# Fitting a nanobody to an ASCH domain

How does a protein grip a surface where greasy side chains lie beside acidic ones and exposed backbone? Hydrophobic groups favor burial, but a charged or polar group that gives up water needs a partner in return. Here a nanobody faces that problem on an ASCH domain-containing protein from Rothia nasimurium. All structures and binding outcomes below are computed predictions, and none comes from an assay.

Target sequence: MKALLNGQKTATSSLYRHYVESGEDLPGVGQTELVIDSAGQPVCLLETTRVELVEAHDVTDEFVRAEGEGFDSWDEWWRAHRDFWSQGDEGMPVTPKDLVVCQWVKLVAP

Starting nanobody: DVQLVESGGGVVQPGGSLRLSCVASGYTSDFLLAGWYRQAPGKEREKVAHITDRGLTAYADSAKGRFTISRDESKNTVYLQMNSLRPEDTAAYYCRAYYRTTGRYYWGQGTLVTVSS

Predicted structure:
């Protein structure tokens, strides 16, 4: 949340298989989204500026830094995201060959 | 500005094969994700297969082992090779692609596949 508002976070990532499972379309470039906190309060509006699909092992250090979560390397990023994504209901293992949706965003309103 | 044109549909007997083609015209082959969908009469449109710009593929359960999605970058074409066709494969088949440059999905107009004895 705070990294979005101060401009440190300009990208986010998700597992492509979650889109397949839900049947949702990939985010559209130019699409805006309202970000809410855990209490349901609006925080900001984001616009998607770029989308890529890459295997997790191909995620670059540049993208890792753009996520603005304090990771300096792919290894730190992968460990955190693998653990986060593995907490899902299905318990399916997440591997470096899984497709990651890399989504660049810009803040359009606080 | 992007048009997707399918071809290769037709009438075949059960057990037969068809190869569908999807050609992007009017603009670059800069798709991030392309796929084939189908819609049988009175049914909802369903995903059959997809391929990414890096060549990674996935298939619906109904297509696994029988259908193969592929691409030819030099011809800006995505293919669906359909083998061991069954009457339940009868449908209009649609190409769909997400293009990096526009950040949007596009649909083709469809090509009809009829499998009948």
């Amino acid at each position: 949340m705070k990294a979005l508002l101060n401009g440190q976070k300009t990208a986010t990532s998700s597992l492509y298989r979650h889109y397949v499972e839900s049947g949702e379309d990939l985010p559209g470039v130019g699409q805006t989204e309202l970000v809410i906190d855990s209490a349901g309060q609006p925080v900001c509006l984001l616009e998607t500026t770029r989308v890529e699909l890459v295997e997790a092992h191909d995620v670059t250090d540049e993208f890792v830094r753009a996520e603005g979560e304090g990771f300096d390397s792919w290894d730190e990023w992968w460990r955190a995201h693998r653990d986060f994504w593995s907490q899902g209901d299905e318990g399916m293992p997440v591997t470096p060959k899984d497709l990651v949706v890399c989504q660049w965003v810009k803040l359009v309103a606080p | 500005d992007v048009q997707l044109v399918e071809s290769g549909g037709g009438v075949v007997q059960p057990g037969g094969s068809l190869r569908l083609s999807c050609v992007a015209s009017g603009y670059t082959s800069d798709f991030l994700l392309a796929g084939w969908y189908r819609q049988a009469p009175g049914k909802e449109r369903e995903k059959v297969a997809h391929i990414t710009d890096r060549g990674l593929t996935a298939y619906a359960d109904s297509a696994k082992g029988r259908f193969t999605i592929s691409r030819d970058e030099s011809k800006n074409t995505v293919y669906l090779q359909m083998n061991s066709l069954r009457p339940e494969d009868t449908a209009a088949y649609y190409c769909r692609a997400y293009y990096r440059t526009t950040g949007r999905y596009y649909w083709g107009q469809g090509t009809l596949v009829t499998v009948s004895s």

Numbering is sequential along each chain and follows no antibody scheme. Each variant carries substitutions in the binder and is compared with the reference, the best design so far.

## 1. L32P

In CDR1, the binder's Leu32 rests against target Val51, Glu52 and Leu53. For L32P, predicted binding to the target is far lower. No reliable pose emerges. Proline shortens the hydrophobic reach and constrains the backbone, and either could be responsible.

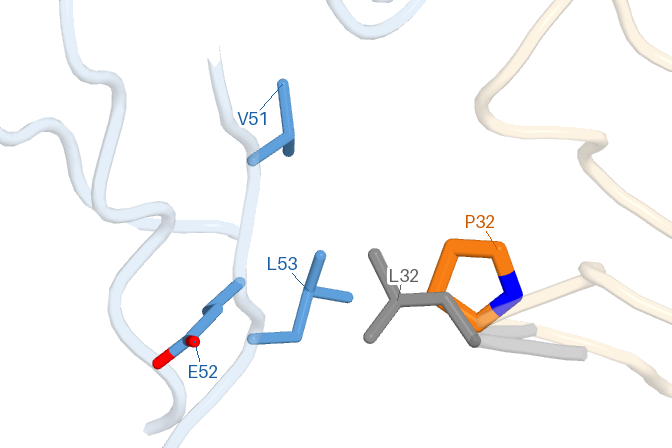
L32P beside target Val51, Glu52 and Leu53, with the old side chain gray, the new one orange and the target blue. Here and below, any dashes link polar atoms that lie close in one sampled model; the description keeps to bonds found in a majority of the models.

## 2. D30S, L56E and G103A

The binder's Asp30 has no stable partner, Leu56 in CDR2 touches target Glu55 and Leu99, and Gly103 in CDR3 hydrogen-bonds backbone to backbone with target Val29. Together the substitutions make for a much worse predicted binder. The complex cannot be placed with confidence, and no single change can be blamed.

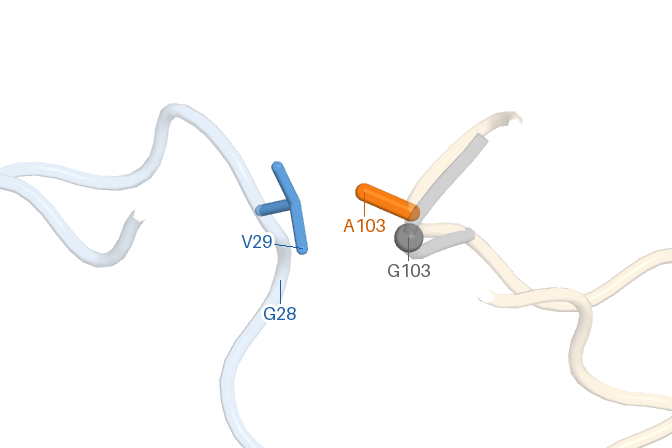
G103A, overlaid on the earlier pose, near target Gly28 and Val29.

## 3. R104Q

The binder's Arg104, in CDR3, makes no lasting target contact. Should R104Q be made, recognition of the target is predicted to improve. Gln104 hydrogen-bonds to the backbone of target Val29, a natural job for a neutral amide. Binder His50 gains a hydrogen bond to target Tyr16 and binder Thr52 meets target Leu53, while binder Leu33 and Leu56 lose some packing. The benefit may be spread across these adjustments. This variant becomes the reference.

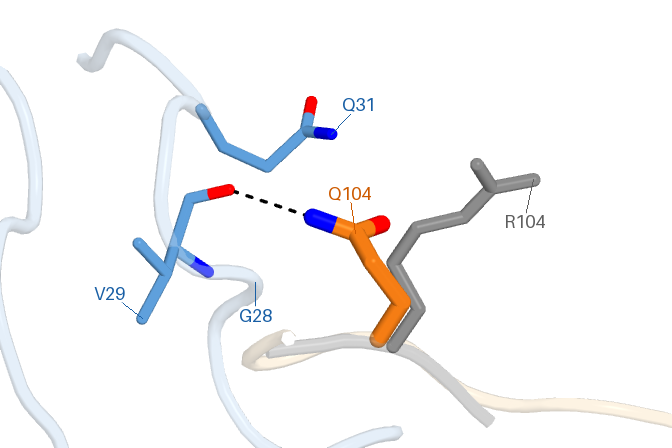
R104Q near target Gly28, Val29 and Gln31.

## 4. L56T, Q104M and Y105G

Binder Leu56 touches target Leu99, Gln104 bonds to target Val29, and Tyr105 lies against target Asp25 and Leu26, bonding to the latter's backbone. For this trio, computed binding is lower. The pose shifts: Thr56 meets target Glu55, Met104 grazes target Asp25, and Gly105 bonds to that aspartate through its backbone. Losing the amide and the aromatic ring plausibly loosens CDR3's hold.

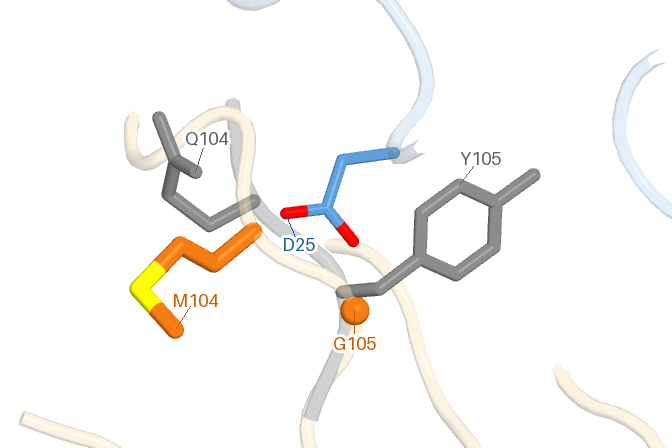
Y105G and Q104M near target Asp25, with the old binder overlaid on the new pose.

## 5. L33I, L56E and G103A

Binder Leu33 brushes target Tyr16 and Leu26, Leu56 contacts target Leu99, and Gly103 pairs with the backbone of target Val29. These substitutions make for a worse binder in the model. In a shifted pose, Ile33 keeps the light contacts, Glu56 has no steady partner, and Ala103 touches target Val51 in place of the backbone bond. That exchange may contribute to the loss.

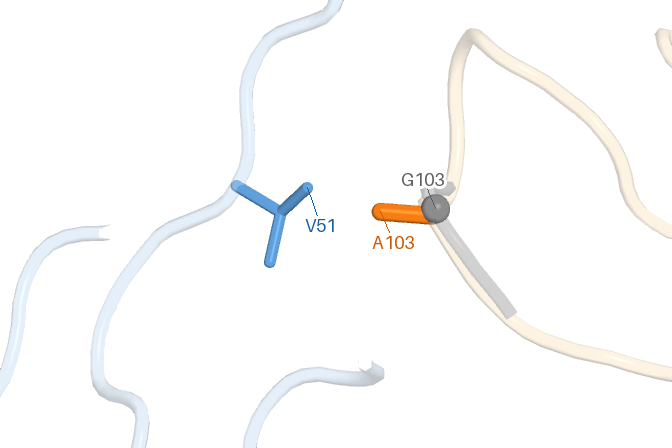
G103A near target Val51, with the old binder overlaid on the new pose.

## 6. A58K, R100L and T101D

Binder Ala58 in CDR2 and Thr101 in CDR3 lack steady contacts, while Arg100 forms a salt bridge with target Glu52. With all three replaced, recognition is expected to improve.

The binder settles into a different pose. Lys58 lies along target Glu21, Ser22 and Gly23 and bonds to the backbone of Glu21, Leu100 meets target Leu53, and Asp101 has no steady partner. Binder Lys47 and His50 now bond to the backbones of target Gly23 and Val20, and binder Leu32 trades target Val51 and Glu52 for Tyr16. Lysine may suit the carbonyls exposed at this helix end, and leucine the hydrophobic strand residue, but the credit is shared. All three substitutions carry forward in the new reference.

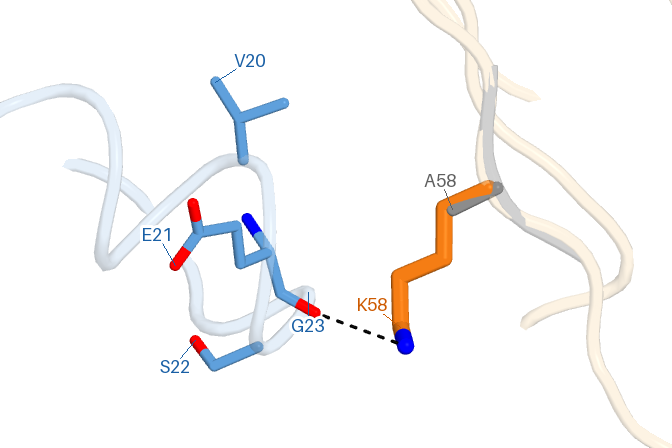
A58K beside target Val20 through Gly23, with the old binder overlaid on the new pose.

## 7. L56E, K58A and Q104R

Binder Leu56 now only skims target Val20, Lys58 holds the target's helix end, and Gln104 bonds to target Val29. For this combination, modelled binding is far lower. Glu56 and Ala58 have no steady contacts, whereas Arg104 touches target Val29 and keeps the backbone bond. The missing lysine is therefore a likely cause, though it is not isolated.

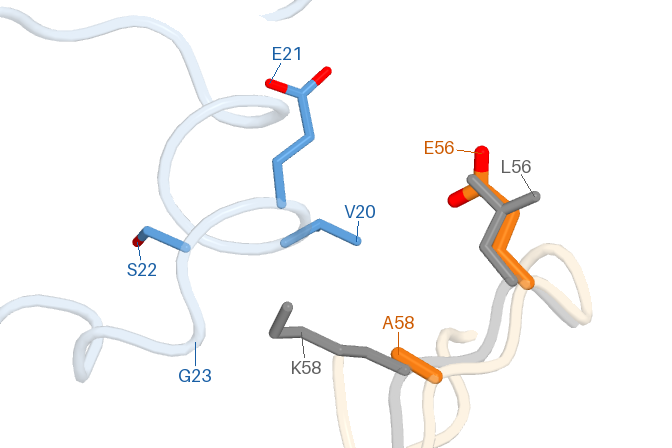
K58A and L56E near target Val20 through Gly23.

## 8. L56E

Here only binder Leu56, with its glancing contact to target Val20, changes. L56E makes for an essentially unchanged predicted binder. Glutamate skims the same valine, suggesting that the position is peripheral in this pose. The previous loss thus points toward K58A, Q104R or their combination. The reference keeps leucine.

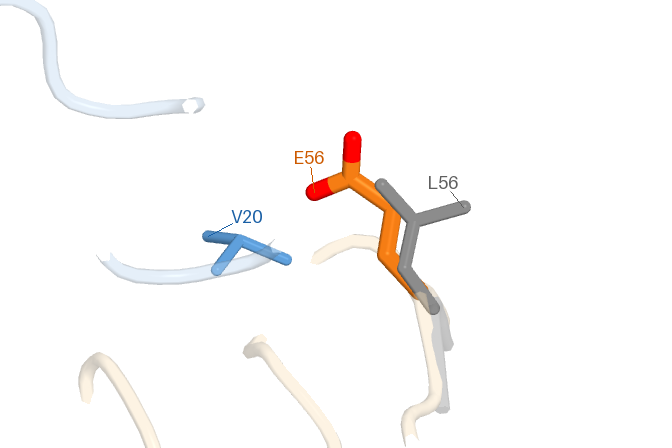
L56E beside target Val20.

## 9. L100Y

Binder Leu100 sits against target Leu53. Should L100Y be made, predicted recognition deteriorates sharply. No dependable pose remains. A rigid ring with a polar hydroxyl may fit poorly where the smaller aliphatic side chain lies.

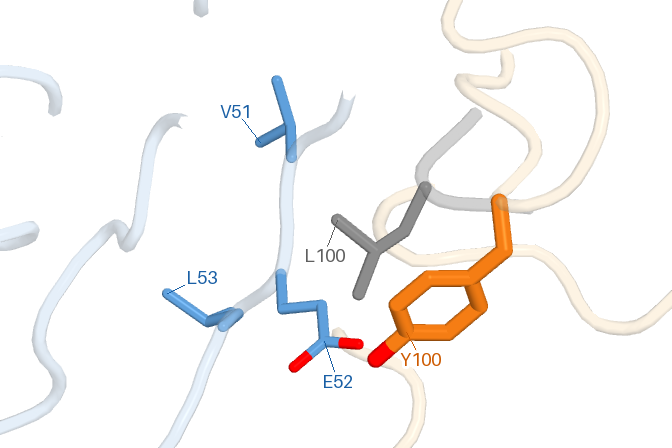
L100Y near target Val51, Glu52 and Leu53.

## 10. K58H, R96Y and G103L

Binder Lys58 bonds to the backbone of target Glu21, Arg96 in CDR3 forms a salt bridge with target Asp25, and Gly103 pairs with target Val29. For these substitutions, expected binding is much lower. The pose is uncertain. Removing positive charges near acidic residues could matter, as could the added bulk at 103.

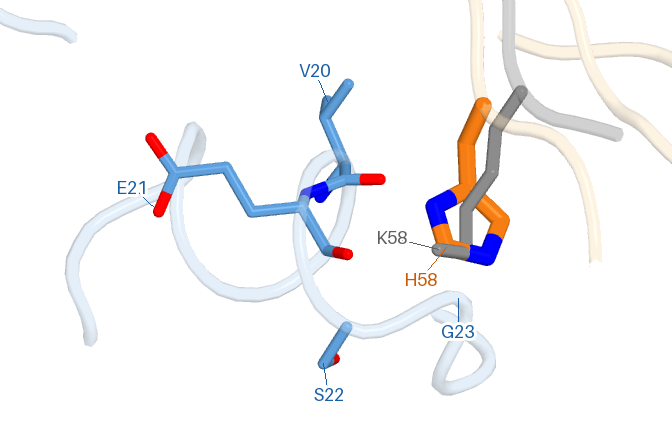
K58H near target Val20 through Gly23.

## 11. L56I, K58N and Y105D

Binder Leu56 brushes target Val20, Lys58 follows target Glu21 through Gly23, and Tyr105 covers target Asp25 and Leu26. The set makes for a far worse computed binder. No convincing complex forms. Asparagine lacks lysine's reach and charge, and an aspartate at 105 might repel target Asp25.

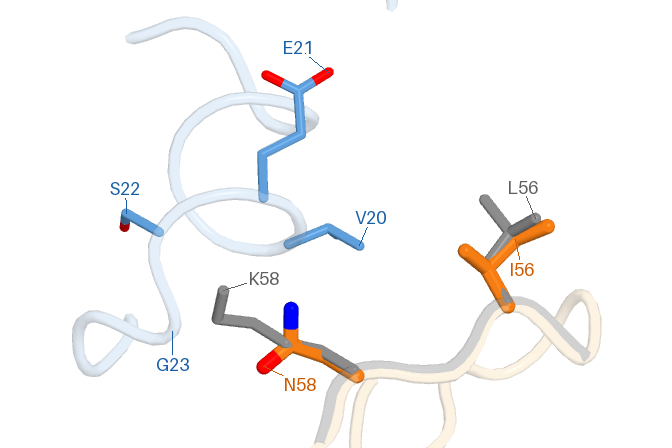
K58N and L56I, overlaid on the earlier pose, near target Val20 through Gly23.

## 12. Y98L, L100I and G103M

Within CDR3, Tyr98 leans on target Leu26 and bonds to the backbone of target Pro27, Leu100 meets target Leu53, and Gly103 pairs with target Val29. With these changes, recognition is predicted to deteriorate greatly. The binder has no well-defined placement. Leucine cannot supply tyrosine's hydroxyl, which is one possible cause among several.

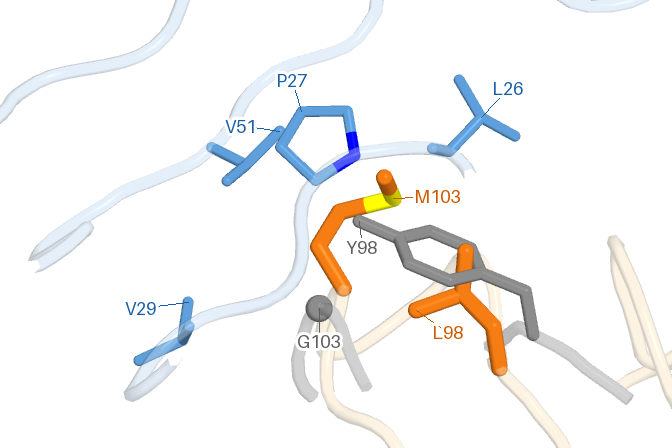
G103M and Y98L near target Leu26, Pro27, Val29 and Val51.

## 13. L33Y, R96K and Y98T

Binder Leu33 grazes target Tyr16, Arg96 pairs with target Asp25, and Tyr98 engages target Leu26 and Pro27. For this variant, predicted binding is far lower. No trustworthy pose results. Lysine preserves the charge at 96, so suspicion falls more on the short threonine at 98 or the bulky ring at 33.

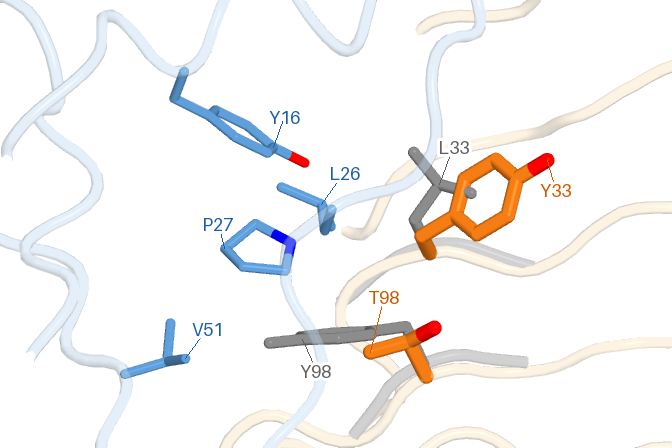
Y98T and L33Y, overlaid on the earlier pose, near target Tyr16, Leu26, Pro27 and Val51.

## 14. G103W

Binder Gly103 holds target Val29 through its backbone. Against the target, G103W makes for a worse predicted binder. Trp103 keeps that bond and spreads over target Val29, Val51, Glu52 and Leu53. However, binder Leu100 loses target Leu53, and binder Gln104 loses its bond to target Val29. The indole seems to displace its neighbors, so a larger footprint for one residue need not help the whole.

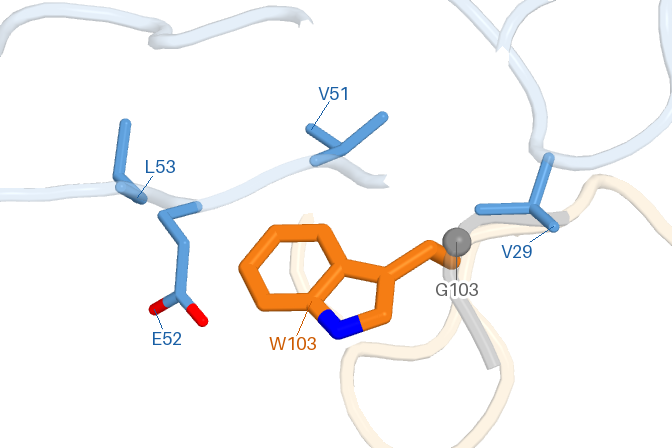
G103W among target Val29, Val51, Glu52 and Leu53.

## 15. R96S

Binder Arg96 makes a salt bridge with target Asp25. Should R96S be made, recognition is expected to continue about unaltered. Ser96 has no steady contact, but the binder's framework appears to compensate: Tyr37 hydrogen-bonds to target Asp25 and Lys47 takes over the salt bridge. The reference retains arginine.

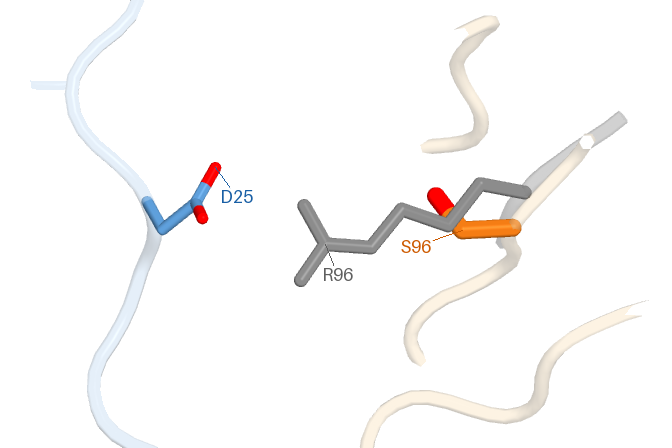
R96S near target Asp25.

## 16. L33A, K58R and L100N

Binder Leu33 lightly touches target Tyr16, Lys58 bonds to target Glu21, and Leu100 rests on target Leu53. For the three together, modelled binding is much lower. The pose is unresolved. Arginine keeps the charge at 58 but changes its geometry, while asparagine would put a polar group against the target's leucine. Either might hurt.

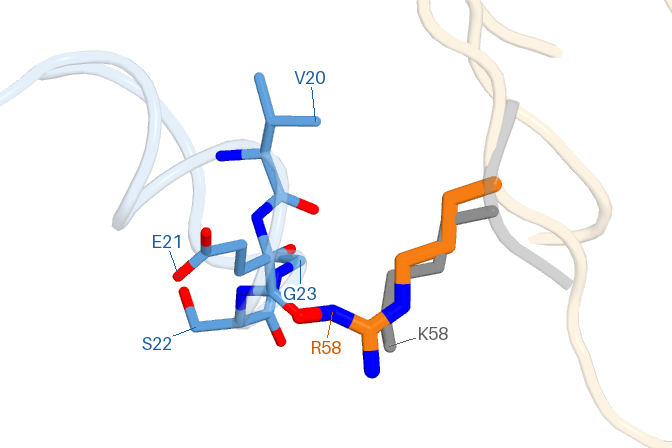
K58R near target Val20 through Gly23.

## 17. Y98F, T102V and Y105T

Binder Tyr98 and Tyr105 both contact target Leu26 and bond to the backbone of its loop, while Thr102 skims target Val29. The substitutions make for a far worse binder in the prediction. No credible pose is found. Phenylalanine lacks the hydroxyl and threonine the ring, so both tyrosine contacts may suffer at once.

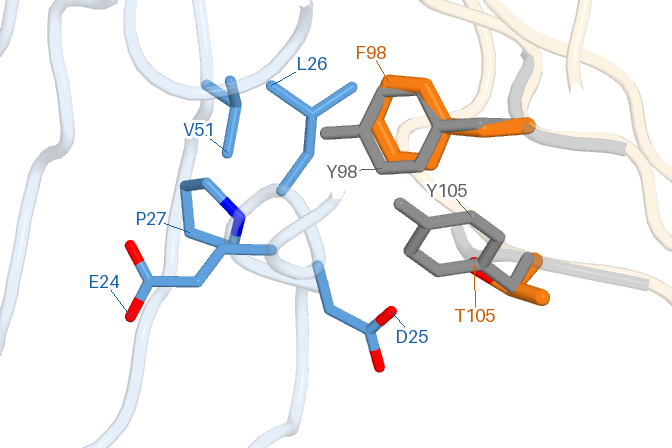
Y98F and Y105T, overlaid on the earlier pose, near target Glu24 through Pro27 and Val51.

## 18. T52V, R96A and L100F

Binder Thr52 touches target Val20, Arg96 pairs with target Asp25, and Leu100 meets target Leu53. Should these substitutions be made, computed recognition deteriorates steeply. The placement is again unreliable. Since serine is tolerated at 96 and tyrosine is not at 100, the ring at 100 is a reasonable suspect, although T52V is never tested alone.

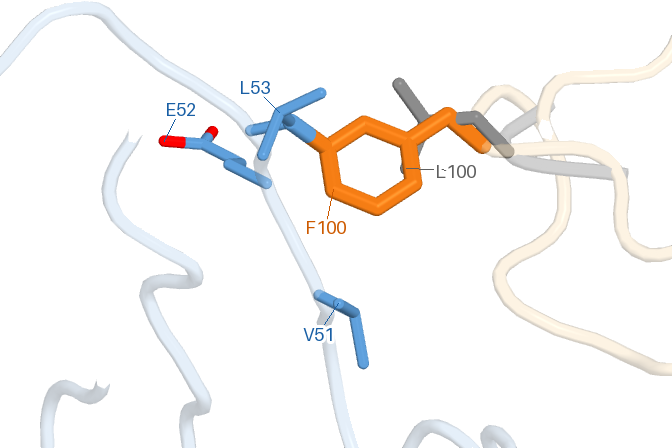
L100F near target Val51, Glu52 and Leu53.

## What the target asks of a binder

The best design overall is variant 6, carrying A58K, R100L, T101D and R104Q. It is predicted to bind far better than the start, with moderate confidence in its interface.

Final sequence: DVQLVESGGGVVQPGGSLRLSCVASGYTSDFLLAGWYRQAPGKEREKVAHITDRGLTKYADSAKGRFTISRDESKNTVYLQMNSLRPEDTAAYYCRAYYLDTGQYYWGQGTLVTVSS

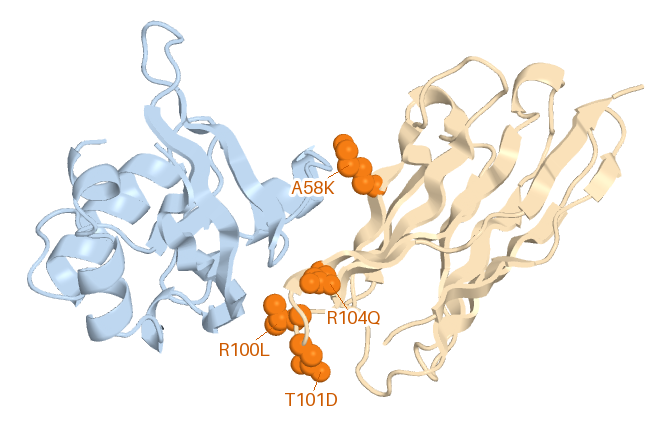
The final complex, with the target pale blue, the binder pale orange and the side chains that differ from the start as orange spheres.

The predictions favor backbone hydrogen bonds supported by modest hydrophobic contacts. Along the target loop from Asp25 to Val29, they favor binder tyrosines at 98 and 105, glycine at 103 and glutamine at 104. At the target's helix end, Val20 through Gly23, they favor lysine at binder position 58, alongside Lys47, His50 and Thr52. Against target Leu53, they favor leucines at binder positions 32 and 100. The evidence for positions 58, 98 and 105 comes only from combined substitutions, and His50 and Lys47 are never varied.

Binder position 56 tolerates glutamate in the final pose, and 96 tolerates serine, apparently because other residues can serve target Asp25. The predictions argue against proline at 32, tyrosine and probably other rings at 100, and bulk at 103 that displaces neighboring contacts.